# A nanobody against a Campylobacter barrel domain

How does a binder cover a surface where oily and charged side chains lie side by side? Burying the oily ones is generally favorable, but a charge stripped of its water needs a new partner. This site poses that problem, with strands that mix aromatic and basic residues and loops that carry acids.

The target is an autotransporter outer membrane beta-barrel domain-containing protein from Campylobacter pinnipediorum: KTKNKLDRMSNNAKFNSTFADIAVDYGYVFQADEDTFVKPIVGLNYSYIKNNEFSERGGLLPIKSDSVTSKSLVAKAGIELRKYVANSNFFYITPAVERELYKQIDDSKINFIGSTNKIVFNADKKKKTYATVSTGADFKLSEALRLNINFGAKTRSKEKYYNGNIGLKYSF

The starting binder is a nanobody of 114 residues: QVQLVESGGGLVQAEGSLRLSCLVSGDTFSQDPIGWYRQAPGKQREFVARITNDGNPFYADSVRGRFTISKDNSKKTLYLQMGSLQPEDTAVYYCRLGFEEDYWGQGTQVTVSS

This is the structural model for those sequences.
């Protein structure tokens, strides 16, 4: 569970969010060759996000936004292919499929301060299926330290999402 | 820079058990795949078992179910528990750090009598 406060606007406002995420993954690794490994993976991920209501202060046209809660349950199935090279470095690629099994998303409701009229932005409530791929490289920097570089893509129909990550892992 | 020292070999009767150890001295161990290979007289060196830096064990088909690989990162030691030994398991057993490296041990002789 994580709470965040953000100051995002030239108008003054406080935002509060509550986030909870629970994931369970299972994978089993097979050796396809001396340096090449295959890992089928299945998983479930439940996400809960609540953005509390807020009111802007100052500026020309301050707004109020009602709270929004989102809940989802997503299933995943994929296969990771990993190949080791020199210095125990490795590359990997993980094609997968994700399916929203449960989805509850509140509509956004916003009004200008001093007005009783609300503007409603309807949320997309349809359960969706995505094709995904993740790929990257993992480098041994020392006995205690590894560097990971990861790129991900996620797509369906007219939706495309990309992400990139760089990480360091210290082991003791 | 890295030295690997195997131990625990010897003479054992068929269906017996033996535990091999490989002590790794040097700057690296826990971040590397590490494994066992063996070479019988007149044959090429063959893969026996490996454990990756993530801790996942893998075995050649000929030893699966009979051998168990493990490691202890704090002691920088790799182990091979060999059970249900047969005469065809007779070989010099080597440990190897990584994949394309010259990091091999000197080997330890395992002899299985019928």
């Amino acid at each position: 569970k994580t709470k965040n406060k953000l100051d995002r606007m030239s108008n003054n406002a406080k935002f509060n969010s509550t986030f909870a995420d629970i994931a369970v993954d299972y994978g089993y690794v097979f050796q396809a060759d001396e340096d090449t490994f295959v890992k089928p993976i299945v998983g479930l991920n439940y996400s809960y996000i609540k953005n509390n209501e807020f009111s802007e202060r100052g500026g020309l046209l301050p707004i109020k936004s009602d709270s929004v809660t989102s809940k989802s349950l997503v299933a995943k199935a994929g296969i990771e292919l990993r190949k080791y090279v020199a210095n125990s470095n490795f590359f990997y690629i993980t094609p997968a499929v994700e399916r929203e099994l449960y989805k509850q998303i509140d509509d956004s409701k916003i009004n200008f301060i001093g007005s009783t009229n609300k503007i409603v932005f309807n949320a997309d409530k349809k359960k969706k299926t995505y094709a995904t791929v993740s790929t990257g490289a993992d480098f041994k920097l020392s006995e205690a330290l590894r560097l990971n570089i990861n790129f991900g893509a996620k797509t369906r129909s007219k939706e495309k999402y990309y992400n990139g990550n760089i990480g360091l892992k210290y082991s003791f | 820079q890295v030295q690997l020292v195997e131990s625990g070999g010897g003479l054992v009767q068929a269906e017996g058990s033996l535990r091999l150890s490989c002590l790794v001295s040097g700057d690296t161990f826990s971040q590397d795949p590490i494994g066992w290979y063996r070479q019988a007289p007149g044959k090429q060196r063959e893969f026996v078992a490996r454990i990756t830096n993530d801790g996942n064990p893998f075995y050649a088909d000929s030893v699966r179910g009979r051998f168990t690989i493990s490691k202890d990162n704090s002691k920088k030691t790799l182990y091979l528990q060999m059970g249900s030994l047969q005469p065809e398991d007779t070989a010099v057993y080597y440990c190897r750090l990584g994949f394309e490296e010259d990091y091999w041990g000197q080997g330890t002789q395992v002899t299985v009598s019928s």

All structures and binding outcomes here come from computation, and none has been measured. Numbering runs sequentially along each chain and follows no antibody scheme. Each round edits the template, the best design so far.

## The three CDR loops

Problem 1. Binder S30 in CDR1 hydrogen-bonds to target E143, and binder N56 in CDR2 rests on target V29. What does S30T/N56W do?

Solution. Predicted binding is stronger, and this design becomes the template. T30 still hydrogen-bonds to target E143 and now packs against it, while W56 covers target V29 and K39. The broad indole plausibly buries more surface, but neither edit can be credited alone.

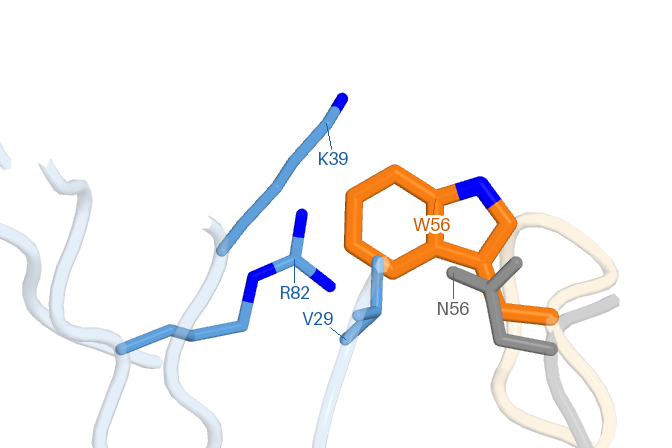
N56W near target V29, K39 and R82, with the old side chain gray, the new one orange and target residues blue. Throughout, dashed lines are the polar contacts of just the one model drawn; some don't hold up in repeat predictions, and the text doesn't count them.

Problem 2. Binder D32 in CDR1 hydrogen-bonds to target S88 and forms a salt bridge with target K140. Binder E101 in CDR3 has no lasting contact. D32E/E101D keeps both charges, but is charge enough?

Solution. The design is far less likely to bind, by the model, and the template stays. No reliable pose emerges. The longer acid at 32 may fit its partners poorly, though either edit could be responsible.

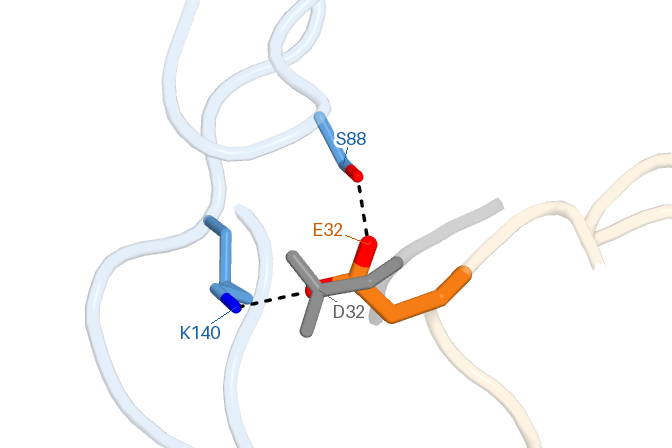
D32E beside target S88 and K140.

Problem 3. Binder F99 in CDR3 lies against target E34, D35, F37 and Y84. What follows when F99A removes the ring?

Solution. The edit is predicted to improve binding and is carried forward. A99 touches only target Y84. Binder R50 loses a hydrogen bond to target Q31 but gains a salt bridge with D35, and binder T52 reaches target Y84. The ring probably crowded the acidic loop, keeping it from better partners.

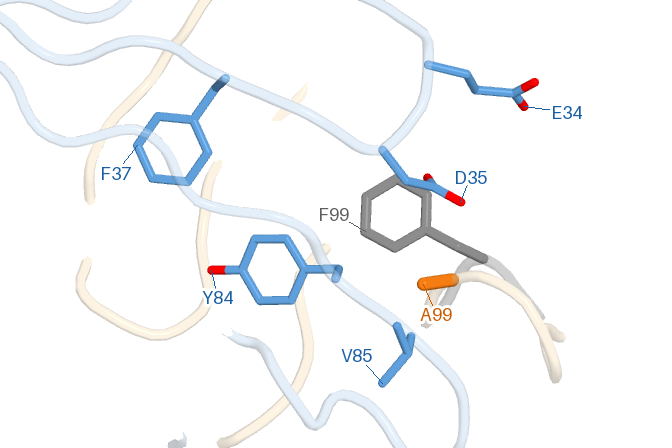
F99A among target E34, D35, F37, Y84 and V85.

Problem 4. Binder R50 in CDR2 pairs with target D35 and hydrogen-bonds to the backbone of target E34. How does R50N fare?

Solution. Predicted binding is much weaker, with no dependable pose, so R50 stays. Asparagine is short and neutral, and in this template it probably cannot replace arginine's hold on the acidic loop.

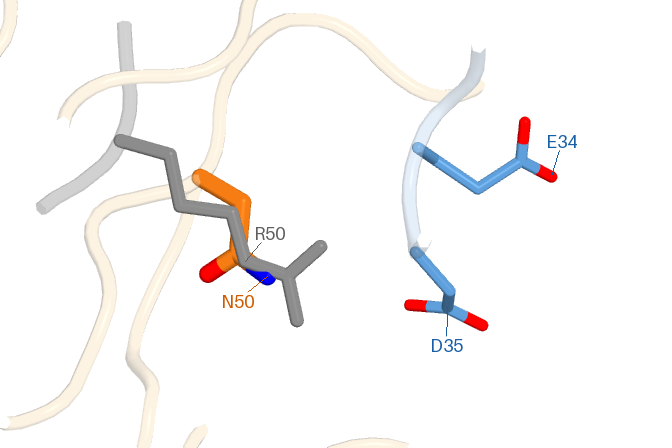
R50N near target E34 and D35.

Problem 5. Binder D32 engages target S88 and K140 but sits near the like charge of E143. Binder F58 in CDR2 rests on target V29 and Q31. What comes of D32L/F58W?

Solution. This is a far poorer predicted binder, and the template is unchanged. The model cannot place it with confidence. Leucine gives up the acid's polar bonds and tryptophan may be too bulky, but their effects cannot be separated.

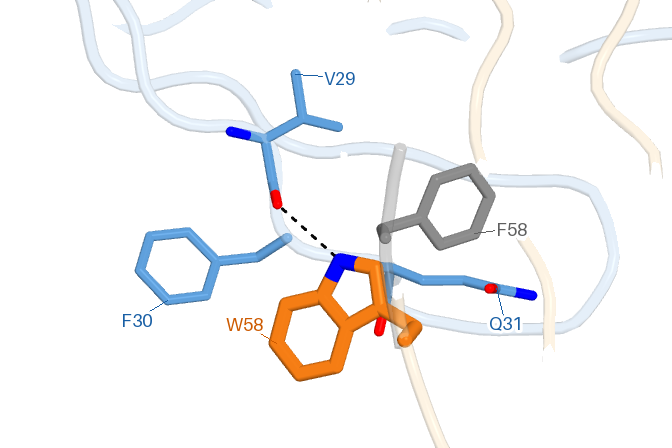
F58W beside target V29, F30 and Q31.

Problem 6. Binder F29 in CDR1 meets the target only through a backbone hydrogen bond to E143. Does F29H matter?

Solution. It is predicted to be very harmful, leaving no convincing pose, and F29 is retained. The contacts do not explain this. Perhaps the phenyl ring supports the shape of CDR1 in a way that polar histidine cannot.

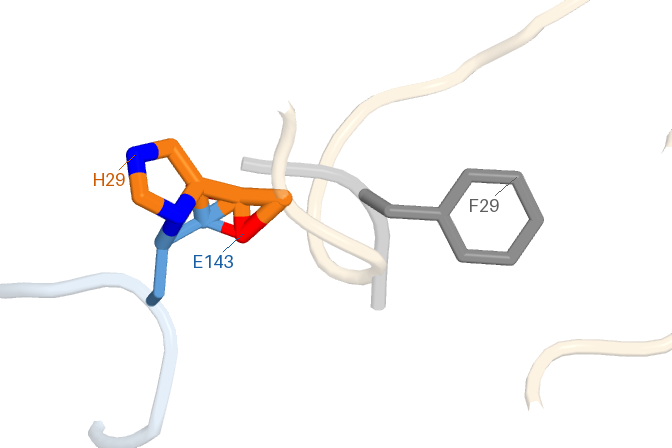
F29H near target E143.

Problem 7. Binder P57 in CDR2 only grazes target V29. What should we expect from P57I?

Solution. The design is more likely to bind, by the model, and becomes the template. I57 makes hardly any contact either, but its neighbor W56 leaves target G27 and gains target F37, E80 and R82. Removing proline's backbone constraint may let the indole settle across the strands.

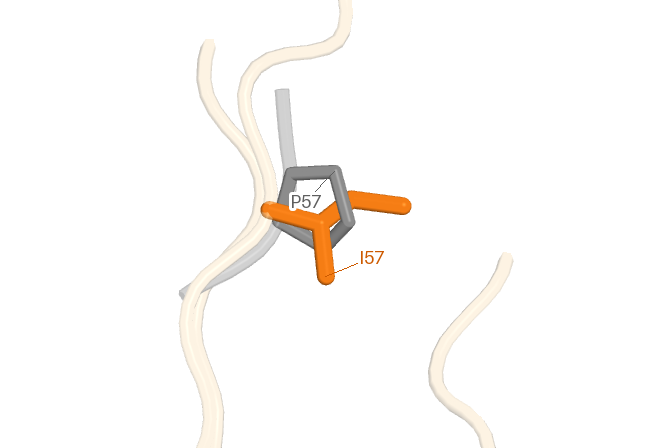
P57I, with no target residue close enough to be drawn.

## CDR1 and the CDR3 side of the site

Problem 8. Binder Q31 in CDR1 packs against target K140, E143 and R146, and hydrogen-bonds to target S171, R146 and the backbone of E143. Can Q31L stand in?

Solution. The edit is predicted to impair binding and is dropped. L31 adds packing on target A144 and L145 and keeps its backbone bond to R146, but loses the bonds to E143 and S171. Binder T30 also loses its bonds to target E143, though binder T28 gains one. Here the extra packing apparently fails to repay the polar losses.

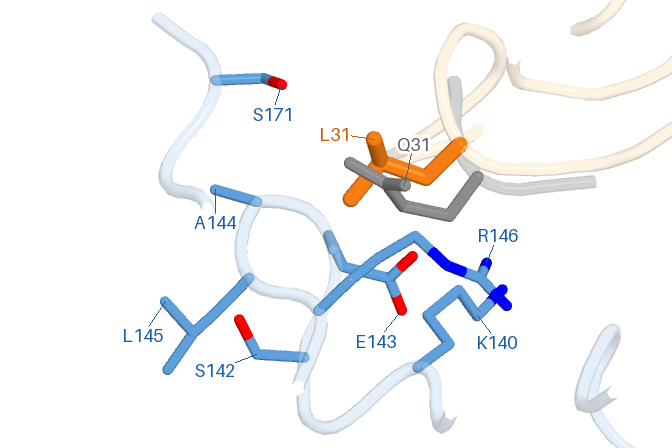
Q31L among target K140, E143, A144, L145, R146 and S171.

Problem 9. Binder D32 still bonds with target S88 and K140. What does D32E do by itself?

Solution. Predicted binding is weaker, so aspartate stays. E32 keeps both the hydrogen bond and the salt bridge, but no longer packs on target S88, and binder Q31 loses its bond to target S171. The extra methylene may nudge the loop out of position.

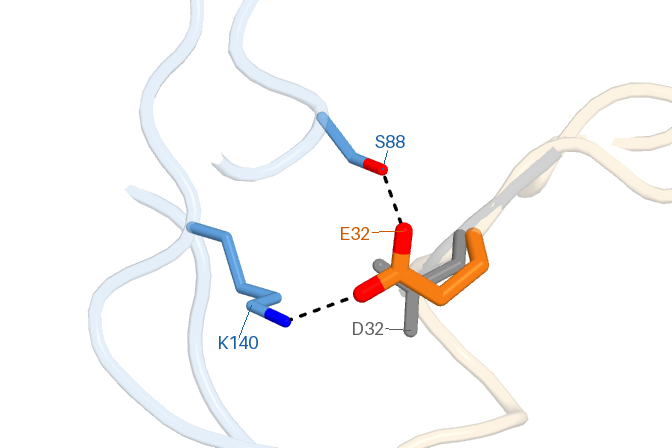
D32E with target S88 and K140.

Problem 10. Binder D54 in CDR2 forms a salt bridge with target R82, and binder A99 touches target Y84. What happens with D54E/A99G?

Solution. The pair is predicted to impair binding severely and is discarded. No trustworthy pose is found. A longer acid could misalign the salt bridge, and glycine could loosen CDR3, but this round cannot tell which matters.

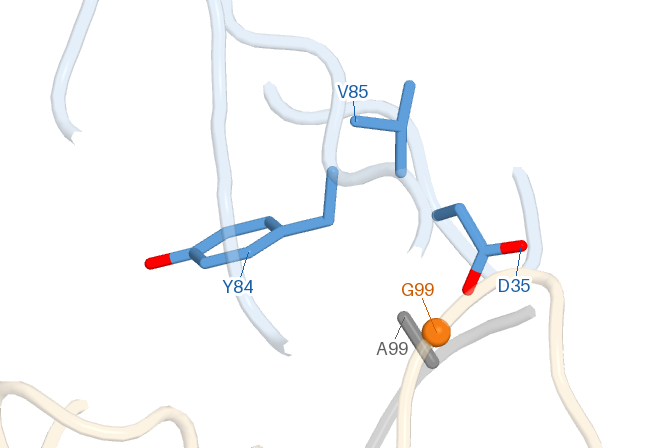
A99G near target D35, Y84 and V85.

Problem 11. In CDR3, binder E100 packs against target V85 and hydrogen-bonds to the backbone of A86, while binder E101 rests on target A86. How does E100N/E101F compare?

Solution. It is a poorer predicted binder, and both glutamates remain. N100 stays on target V85 but bonds to the backbone of Y84 instead. F101 finds no stable partner, and binder A99 leaves target Y84. Together the edits seem to shift CDR3 without giving the new ring anything to cover.

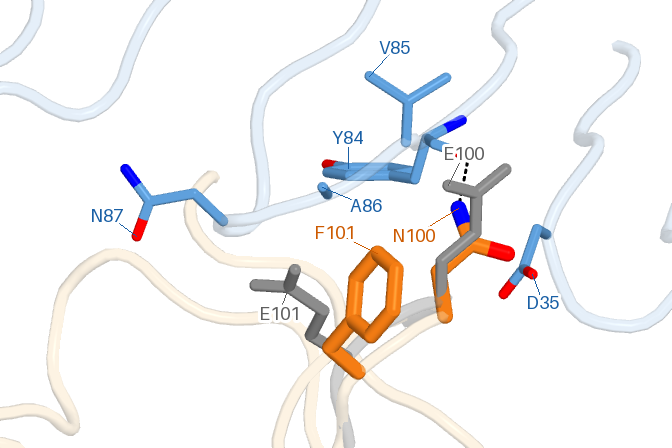
E100N/E101F near target Y84, V85, A86 and N87.

Problem 12. Binder F29 has its backbone bond to target E143. What if F29K puts a positive charge near that acid?

Solution. By the model, the design is much less likely to bind, and it is set aside. K29 does form a salt bridge with target E143, but also approaches the positive K140. The backbone bond disappears, as does binder T28's bond to target K140. Repulsion may contribute, yet the histidine result suggests that losing the phenyl ring is itself costly.

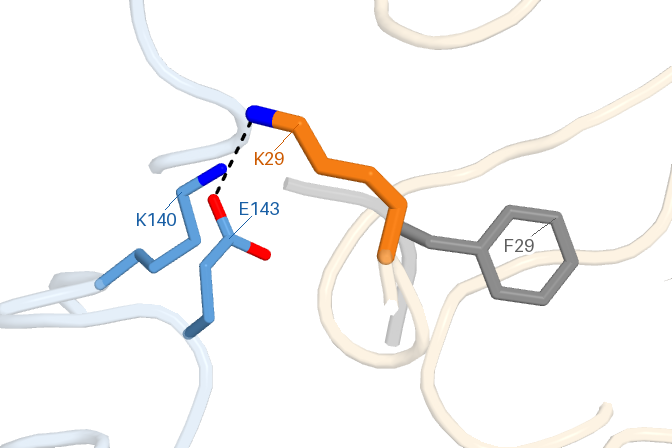
F29K beside target K140 and E143.

## CDR2 and the flanking loops

Problem 13. Binder F29 bonds to target E143 through its backbone, and binder T52 in CDR2 packs against target F37 and Y84. What does F29Y/T52P bring?

Solution. Predicted binding is far weaker, no pose is well defined, and the template holds. Proline may distort CDR2, or tyrosine's hydroxyl may disturb CDR1. The pairing leaves open whether tyrosine alone is tolerated.

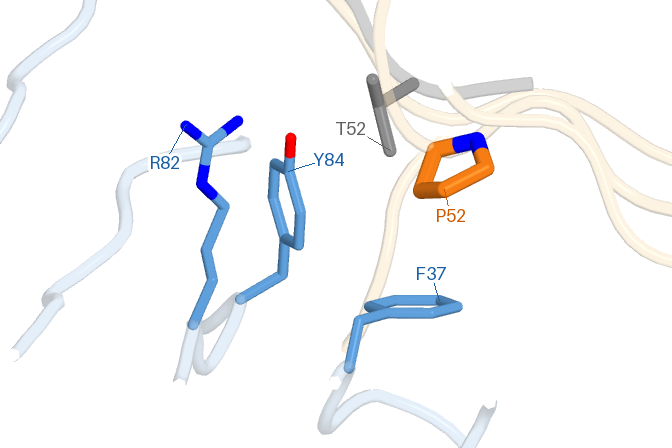
T52P near target F37, R82 and Y84.

Problem 14. The salt bridge to target R82 is binder D54's only steady contact. What is the effect of D54A?

Solution. The edit is predicted to be very harmful and is not kept. The model finds no credible pose. Since D54 is the only residue changed, its charge pairing probably helps anchor CDR2, although it may also shape the turn.

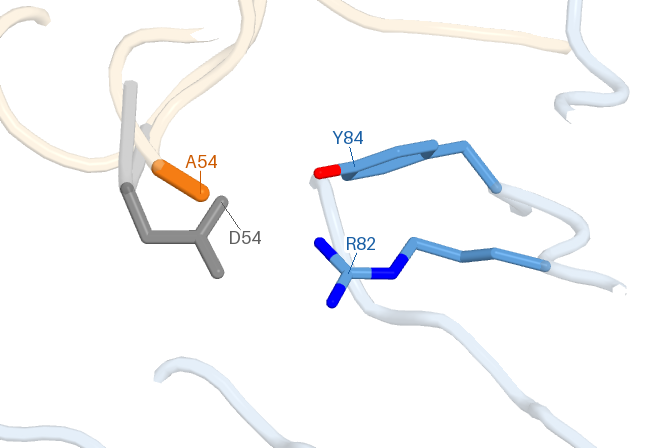
D54A beside target R82 and Y84.

Problem 15. Binder R50 holds target E34 and D35, while binder F58 lies on target F30 and Q31. What do you expect from R50N/F58T?

Solution. This is a better predicted binder and becomes the template. N50 and T58 both hydrogen-bond to target Q31 and pack against target F37, with T58 also touching V29 and F30. Target E34 loses its hydrogen bond to binder Y37, but gains a salt bridge with framework R45 and a backbone bond with R96 of CDR3.

Compare round 4, where R50N alone was predicted to be very harmful. Two small polar residues may let the strands approach while other arginines serve the acidic loop. However, F58T is never tried alone, and the template has also acquired I57 since then.

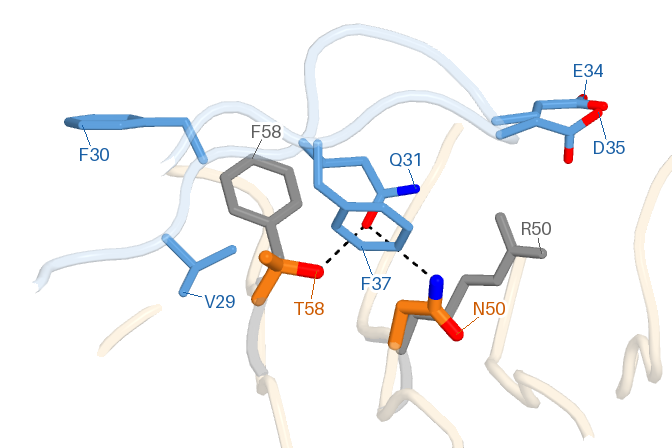
R50N/F58T among target V29, F30, Q31, E34, D35 and F37.

Problem 16. Binder R96 forms salt bridges with target E34 and D35 and bonds to the E34 backbone. Binder F29 keeps its backbone bond to target E143. How does F29M/R96T fare?

Solution. Predicted binding is much weaker, and the template is kept. Neither new residue makes a lasting contact, and binder T28 and Q31 lose their contacts with target K140, although T30 gains one. Removing the acidic loop's partner is a plausible cause, but so is losing F29 again.

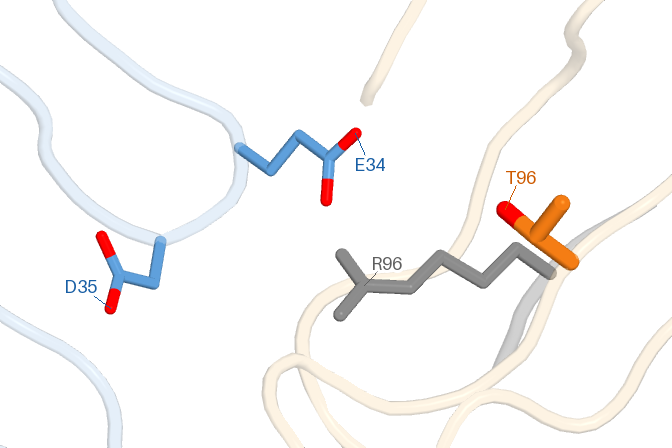
R96T near target E34 and D35.

Problem 17. Binder P33 in CDR1 sits against target Y84 and S88. What changes with P33V?

Solution. The edit is predicted to be harmless but no advance, so P33 stays. V33 packs against target F37 and Y84 and makes a backbone hydrogen bond to S88, while binder R96 loses its bond to the target E34 backbone. Either compact nonpolar residue seems to suit this spot.

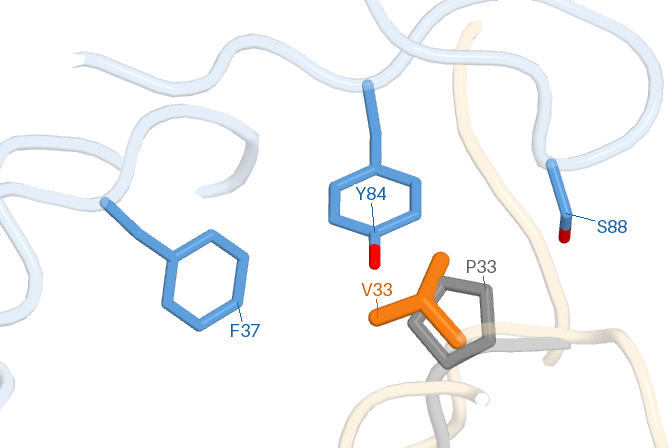
P33V beside target F37, Y84 and S88.

Problem 18. Binder T30 bonds to target E143 through its backbone, and binder Q31 engages target K140, E143, R146 and S171. What does T30N/Q31I do?

Solution. Predicted binding is about the same, and the template stands. N30 hydrogen-bonds to target K140 and E143, while I31 merely brushes target S88. Binder D32 loses its salt bridge with target K140 but now packs against Y84, and binder P33 reaches target F37. CDR1 appears to find a comparable arrangement, so neither Q31's bonds nor that salt bridge is indispensable in every setting.

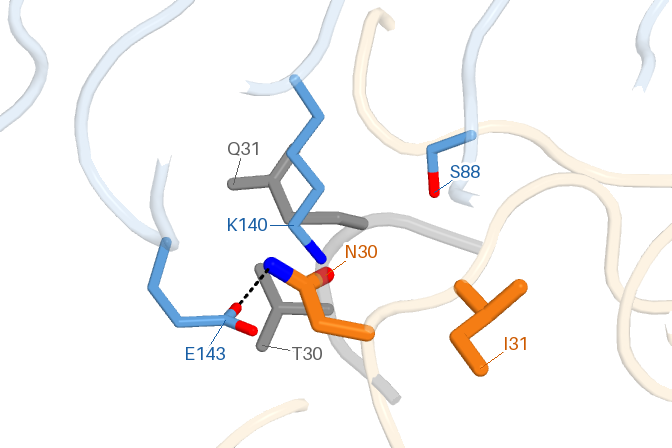
T30N/Q31I near target S88, K140 and E143, with the old binder laid onto the new pose.

## The whole interface

The best design comes from round 15 and carries S30T/R50N/N56W/P57I/F58T/F99A. It is a far better predicted binder than the start, and its interface is modelled with confidence.

Its sequence is: QVQLVESGGGLVQAEGSLRLSCLVSGDTFTQDPIGWYRQAPGKQREFVANITNDGWITYADSVRGRFTISKDNSKKTLYLQMGSLQPEDTAVYYCRLGAEEDYWGQGTQVTVSS

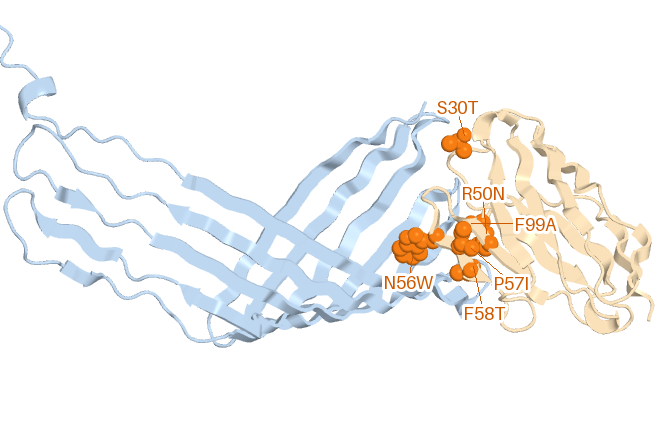
The final complex, with the target pale blue, the binder pale orange and side chains that differ from the start as orange spheres.

So what does this target want? On the strands around target V29, Q31 and F37, the predictions favor a broad aromatic at binder 56, isoleucine over proline at 57, and small polar residues introduced together at 50 and 58. Beside target Y84, they favor alanine over phenylalanine at binder 99 and accept proline or valine at 33.

The favored designs also give the target's charges partners: binder D54 for target R82, and binder R45 and R96 for the acidic E34 and D35 loop. Near target K140 and E143, the predictions favor keeping binder F29, the short acid D32, and a hydrogen-bonding arrangement such as T30 with Q31.

They weigh against replacing binder F29, removing the acid at 54, lengthening the acid at 32, or introducing L31 or N50 alone. As F29K shows, even a new salt bridge can accompany much weaker predicted binding, so judge each edit together with what happens to its neighbors.